The target is O-spanin.

Target sequence: MSNWRRVVLSSMIVLGLVGCSSEPYIPPPKIIEISKPIIALPKPVEYCSVRNLSIQVVDNRAYIAIPYSDYIDYSKCTRDYVRYLKDINNTVCYYTNNKGENCK

Starting binder sequence: GIVFIPLNLKAKSASNISIKELMKVLDSALEEENFFLIHLVIQLMLKHPDIPDFFDEIAKLIEKYAKEGKSNVYKIILKHFKEMYQ

Structure prediction before any mutation:
């Protein structure tokens, strides 16, 4: 008879462990707690898209066709995005003292 | 002006290019770790009328290189990129 009440109490504890422990683990905050300064990095644009992207065929060969201004914007976006991720990876390696193959 | 980037595909017209041919270009760009080209090719594939039949194949191809890429920065880029496209 009292087993269901103990199950409810155990469920509260288990629910707390399952609900809290499996989803919210995010590594970056622990790196910040080391008190080393975090280098200000440019944010990547959420999507490096091209508005006027098309395929054109010249002499039976296919090409991507992009207006020059869209190409320049996209090139800058992709370079900033790649640089941002490289800088984040380097920061992680610094705070972890270059452990693992990601830092070599 | 217009910038032209080669796809290294033969075609008589833009409409004759299949999504399977674009998948081959994507595979080569992924092997070369050319993120600039990868993202352009995917945007072209997303406009292709047959794209709904190939979402799983694209996702599997990206996941393969996200696990097997030679540089960890590239693996991180591909994992983030996969989430951008679901």
């Amino acid at each position: 008879m009292s087993n269901w009440r103990r199950v409810v109490l155990s469920s509260m504890i288990v629910l707390g462990l399952v609900g809290c422990s499996s989803e919210p683990y995010i590594p970056p905050p622990k790196i910040i707690e080391i008190s080393k300064p975090i280098i200000a990095l440019p944010k990547p644009v959420e999507y490096c898209s091209v508005r006027n992207l098309s395929i054109q065929v010249v002499d039976n060969r296919a090409y991507i066709a992009i207006p020059y201004s869209d190409y320049i914007d996209y090139s800058k976006c992709t370079r900033d995005y790649v640089r941002y991720l490289k800088d984040i990876n380097n920061t992680v390696c610094y705070y972890t003292n270059n452990k693992g193959e990601n830092c070599k | 002006g217009i910038v032209f980037i080669p796809l290294n595909l033969k075609a008589k017209s833009a409409s004759n290019i299949s999504i399977k041919e674009l998948m081959k270009v994507l595979d080569s760009a992924l092997e070369e770790e050319n993120f600039f080209l990868i993202h352009l090719v995917i945007q072209l594939m997303l406009k292709h009328p047959d794209i709904p039949d190939f979402f799983d194949e694209i996702a599997k191809l990206i996941e393969k290189y996200a696990k097997e890429g030679k540089s960890n920065v590239y693996k991180i880029i591909l994992k983030h990129f996969k989430e951008m496209y679901q």

Every structure and binding outcome here comes from prediction, and nothing has been measured.

## Variant 1

Q: What do the mutations S13→E, L22→I, H39→F and F81→H do to the starting binder?

A: Predicted affinity is about the same, so the starting design is kept. Binder H39 rests against target Y74, whereas F39 meets target Y47, T78 and Y81. Meanwhile, binder L7 loses target I55 and binder F36 loses target T78, so gains and losses may cancel. The other mutated positions make little contact.

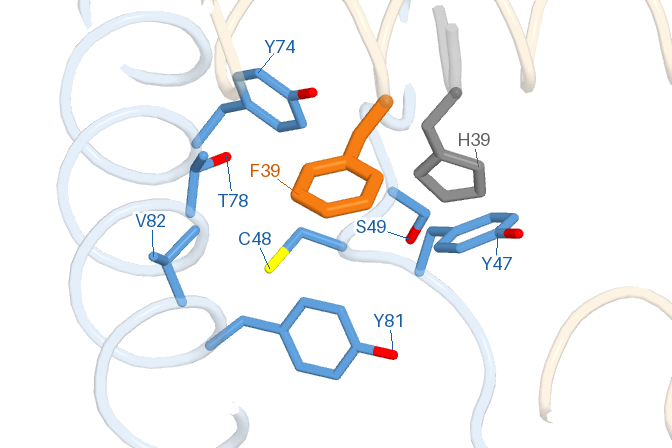
H39→F near target Y47, Y74, T78 and Y81, with the old side chain gray, the new one orange and target residues blue. The close-ups each come from a single predicted structure, whose polar contacts are dashed; the text counts only contacts that most of the models share.

## Variant 2

Q: How does the starting binder fare with F36→S, H39→L and K70→E?

A: It becomes a better predicted binder and is now the best design so far. Binder L39 keeps target Y74, adds Y47 and Y81, and forms a backbone hydrogen bond with Y47. A flexible, nonpolar leucine plausibly fits well among these rings. Binder E70 gains a salt bridge with target K104, while S36 gives up phenylalanine's packing but keeps the backbone hydrogen bond to target Y74. No mutation can take sole credit, and all three carry forward.

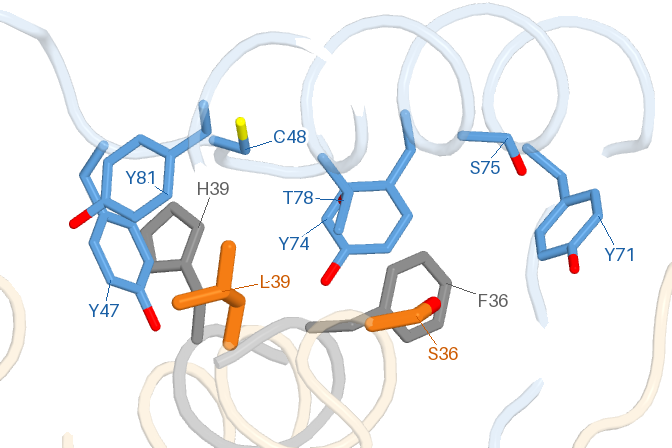
H39→L and F36→S near target Y47, Y71, Y74 and Y81.

## Variant 3

Q: What follows when the best design so far takes I5→M, L7→E and I38→A?

A: Predicted affinity decreases sharply, and the mutations are dropped. The variant cannot be placed reliably on the target, so only the old contacts offer clues. Binder I5 pairs its backbone with target I64 and touches Y71, while binder L7 nestles among target I55, A62, Y63 and I64. A charge in that nonpolar patch is a likely problem. Binder I38 only grazes the target.

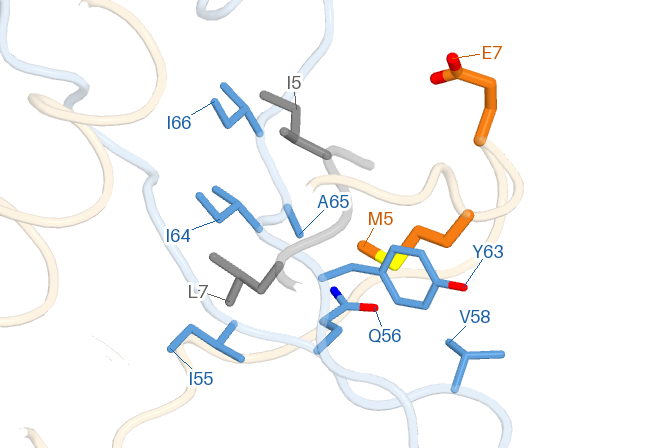
I5→M and L7→E near target I55, Y63 and I64, with the variant overlaid on the earlier pose.

## Variant 4

Q: How do L7→Y, A11→S, Q43→P and L44→Y compare with the best design so far?

A: The variant underperforms badly in silico and is set aside. Its position on the target is too uncertain to read new contacts. Binder L7 and L44 both lie against target I55 and I64, where tyrosines may be too bulky. Proline could also distort the binder's helix, and it cannot reproduce Q43's hydrogen bond to the backbone of target V50.

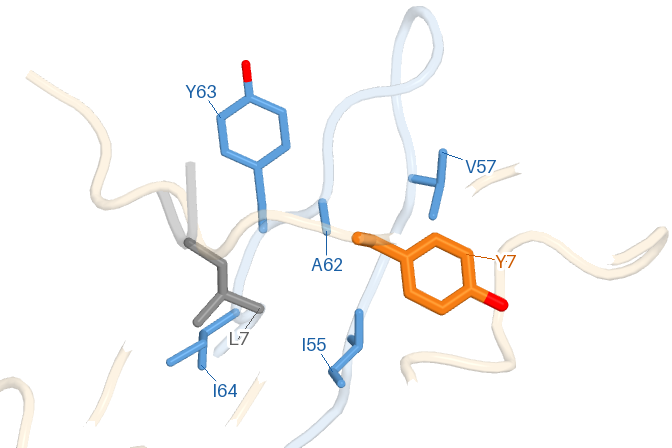
L7→Y near target I55, A62, Y63 and I64, with the variant overlaid on the earlier pose.

## Variant 5

Q: What is the effect of P6→L, L40→I and L44→W?

A: Together they are predicted to impair binding severely, and none is kept. Binder L6 adds target R61, but I40 loses target I66 and W44 loses target I64. Binder L7 and I17 also slip away from target I55. This suggests that a large, rigid ring at position 44 disturbs neighboring packing, though the altered branching at 40 may contribute.

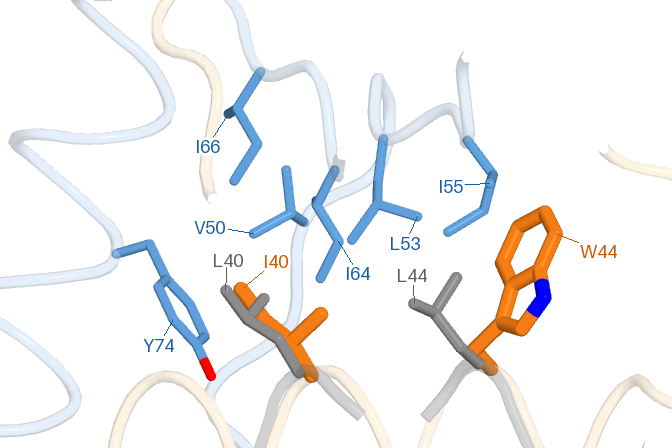
L40→I and L44→W near target L53, I55, I64 and I66.

## Variant 6

Q: How does the design respond to F4→Y, L39→F, K47→S and V73→I?

A: It is a poorer predicted binder, so the best design so far stands. Binder Y4 and I73 keep the same target partners, and binder K47 has little contact to lose. The clearest difference is at binder F39, which reaches target T78 but gives up Y74 and the backbone hydrogen bond to target Y47. Leucine seems the better shape for this tyrosine cluster.

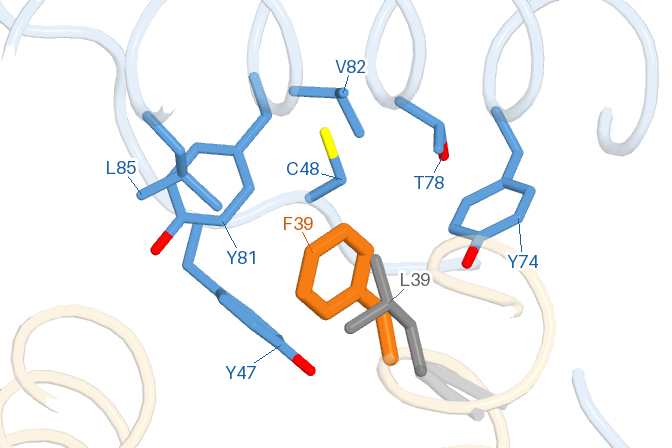
L39→F near target Y47, Y74, T78 and Y81.

## Variant 7

Q: What happens with F4→I, A11→G and L44→F?

A: A large decrease in predicted affinity rules this variant out. Binder F4 spans target Q56, Y63 and A65, whereas the smaller I4 reaches only Y63. Binder F44 loses target I64, again suggesting that a ring fits poorly here. Binder G11 retains the backbone hydrogen bond with target N60, although glycine may loosen the loop.

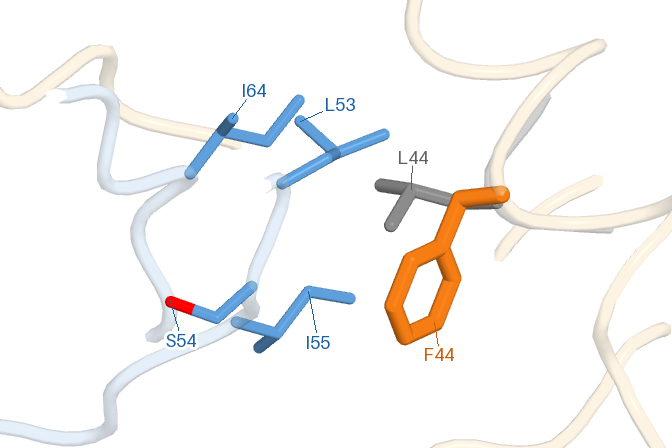
L44→F near target L53, I55 and I64.

## Variant 8

Q: Where do V3→A, L39→E and M84→F leave the design?

A: They are predicted to weaken binding greatly and are discarded. Binder A3 still pairs with the backbone of target I66 but no longer reaches Y71. Binder E39 hydrogen-bonds to target Y74, yet loses leucine's packing against target Y47, Y74 and Y81. Binder F84 and I42 also lose target Y47. The likely cost is the loss of nonpolar cover over these tyrosines.

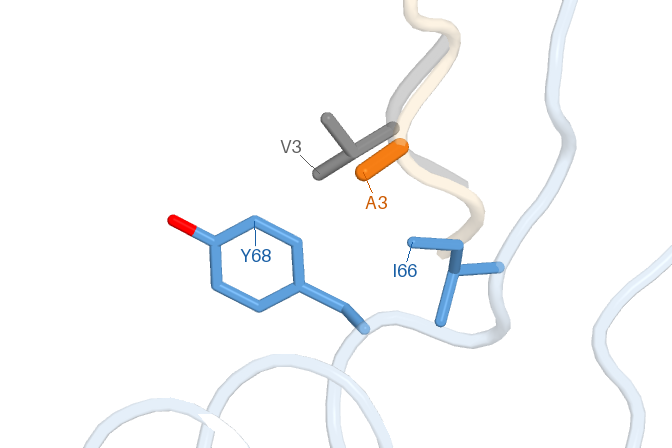
V3→A near target I66 and Y68, with the old binder overlaid on the new pose.

## Variant 9

Q: What comes of pairing E70→K with N72→V?

A: The pair underperforms the best design so far in silico and is not adopted. Binder V72 touches target N89 and N102, just as N72 does. Binder K70, however, loses the salt bridge with target K104 and finds no lasting replacement. Putting a positive charge near a target lysine is the more likely cause.

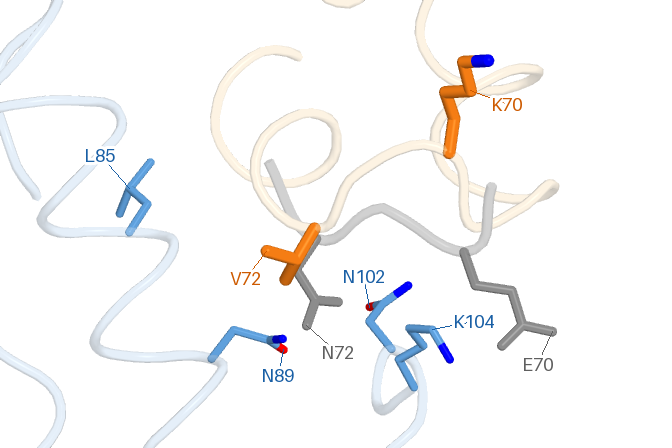
N72→V and E70→K near target N89, N102 and K104.

## Variant 10

Q: How do G1→F, Q43→V and H80→R affect the design?

A: The result is a much poorer predicted binder, which is not kept. Binder F1 adds packing against target Y68, but V43 loses target S49 and cannot hydrogen-bond to the backbone of V50. Binder H80 sits against target Y47 and Y81 and hydrogen-bonds to Y81 and the backbone of V45, while R80 only brushes this region. Both original side chains appear to supply well-placed polar groups.

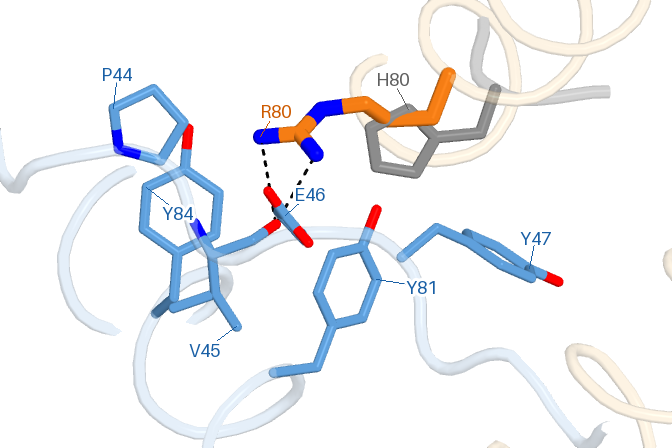
H80→R near target V45, Y47 and Y81.

## Variant 11

Q: What do I2→N, K12→R, S36→V and I76→V do together?

A: Predicted affinity hardly moves, and the best design so far stays. Binder N2 keeps target I66 but loses A65 and P67, while binder V36 adds packing against target Y74 and T78. These shifts may offset each other. Binder R12 remains peripheral, and V76 still touches target L85.

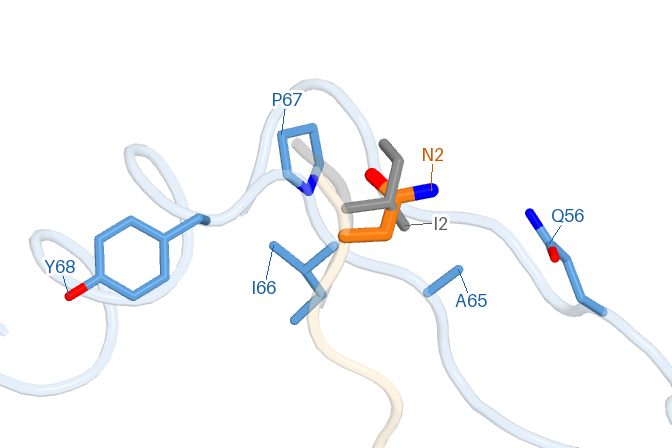
I2→N near target A65, I66 and P67.

## Variant 12

Q: What is the outcome of I5→Y with Q43→S?

A: These mutations are predicted to weaken binding and are left behind. Binder Y5 preserves the backbone pairing with target I64 and the contact with Y71. Binder S43 only skims the target, losing glutamine's packing against target S49 and L53 and its hydrogen bond to the V50 backbone. Serine is polar but probably too short.

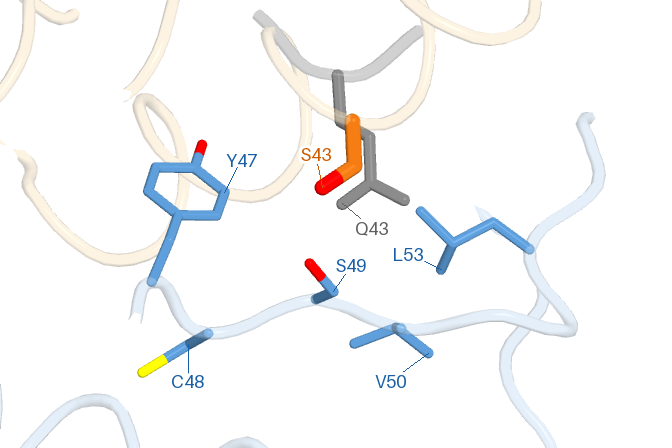
Q43→S near target S49, V50 and L53.

## Variant 13

Q: How does a variant with A11→L and E70→Q perform?

A: It roughly matches the best design so far in silico, without replacing it. Binder L11 keeps the backbone bond to target N60 and adds contact with V57 and A62, although binder L7 loses target I55. Binder Q70 trades the salt bridge with target K104 for a backbone hydrogen bond with N102. That salt bridge therefore looks replaceable.

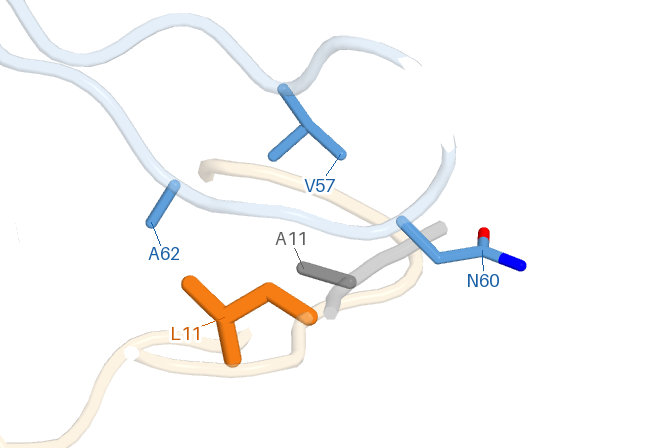
A11→L near target V57, N60 and A62.

## Variant 14

Q: What results from combining N72→V and I76→V?

A: Predicted affinity increases, making this the best design so far, with both mutations carried forward. Binder V72 keeps target N89 but loses N102, and V76 stays against target L85. Elsewhere, binder K47 gains a hydrogen bond to the backbone of target L53, and binder K75 gains one to target N102. The mutated residues' own contacts do not explain the gain. Each has appeared in another combination without benefit, so context seems to matter.

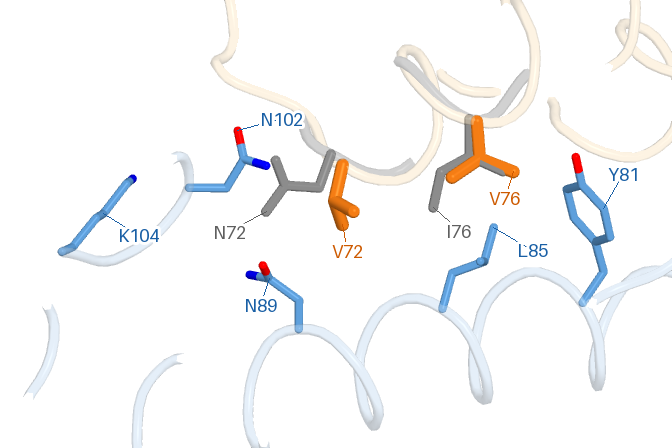
N72→V and I76→V near target L85, N89 and N102.

## Variant 15

Q: What happens when F35→Y, D56→E, S71→N and V73→E are added?

A: They are predicted to improve binding, and all four enter the best design so far. Binder E73 leaves target V82 but keeps L85 and K86, now forming a salt bridge with K86, touching N89 and hydrogen-bonding to N102. Glutamate plausibly suits this spot because its stem can lie on the leucine while its charged tip reaches polar neighbors.

Binder Y35 extends from target V82 to L85, and binder V72 gains target I88 and V92. Binder E56 and N71 make little or no contact. The credit cannot be assigned to one mutation.

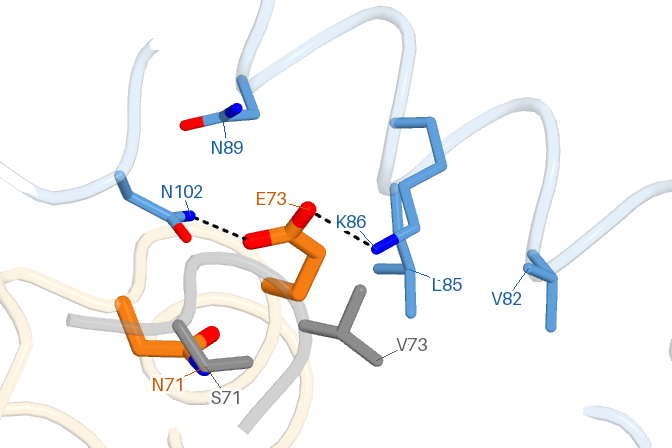
V73→E and S71→N near target L85, K86, N89 and N102.

## Variant 16

Q: How do L44→R, V72→T and E73→R compare with the best design so far?

A: Predicted binding is essentially unchanged, and the mutations are not adopted. Binder R44 keeps target L53 and I55 but loses I64, and T72 loses target V92. Binder R73 gives up the salt bridge with target K86 while retaining L85, N89 and N102. New contacts from binder G69 and N71 to target N102 may compensate. Arginine's flexible stem may also fit position 44 more easily than a ring does.

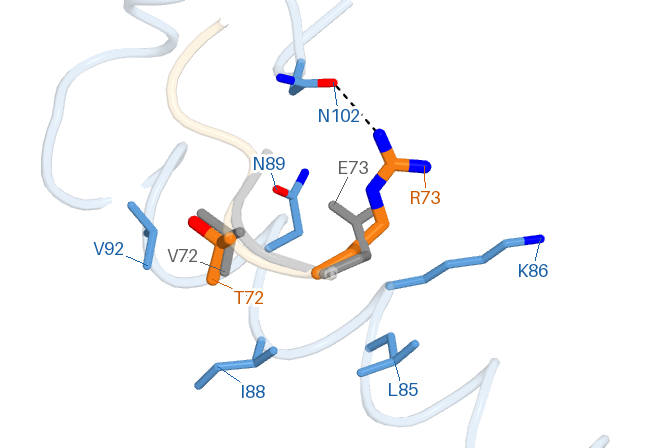
E73→R and V72→T near target K86, N89, V92 and N102.

## What the predictions favor

The best design overall is variant 15, a far better predicted binder than the start. It carries F35→Y, F36→S, H39→L, D56→E, K70→E, S71→N, N72→V, V73→E and I76→V.

Final binder sequence: GIVFIPLNLKAKSASNISIKELMKVLDSALEEENYSLILLVIQLMLKHPDIPDFFEEIAKLIEKYAKEGENVEYKVILKHFKEMYQ

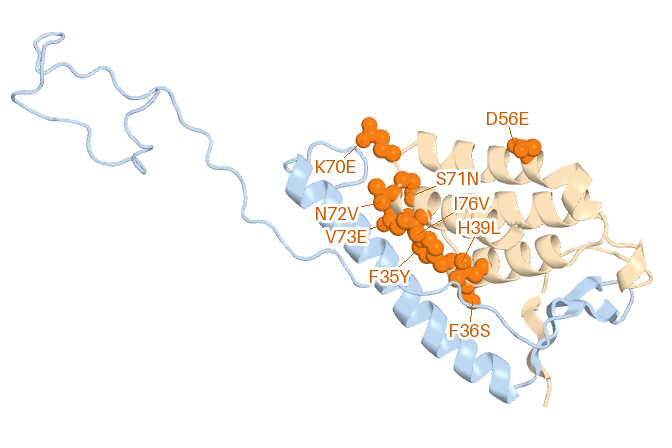
The final complex, with the target pale blue, the binder pale orange and side chains that differ from the start as orange spheres.

Because mutations come in groups, preferences at single positions are inferences. The predictions favor a binder whose opening strand and loop pair with the target backbone between N60 and Y68. Nonpolar binder residues V3, F4, I5 and L7 cover the adjoining surface.

In the binder's central helix, leucine is favored at 39, among target Y47, Y74 and Y81, and at 40 and 44, beside target I64. Binder Q43 supplies a long polar side chain that reaches the backbone of target V50, while a small residue suffices at binder position 36.

In the binder's last helix, the predictions favor H80 against target Y81 and compact valines at 72 and 76, along target L85 to V92. Binder position 73 suits a long side chain with a polar tip, though neither its salt bridge nor that of E70 appears essential.

The binder changes to avoid are those recurring or standing out in poorer predicted binders: aromatic rings at 44, charge or bulk at 7, glutamate at 39, smaller side chains at 3 and 4, short residues or proline at 43, arginine at 80 and lysine at 70.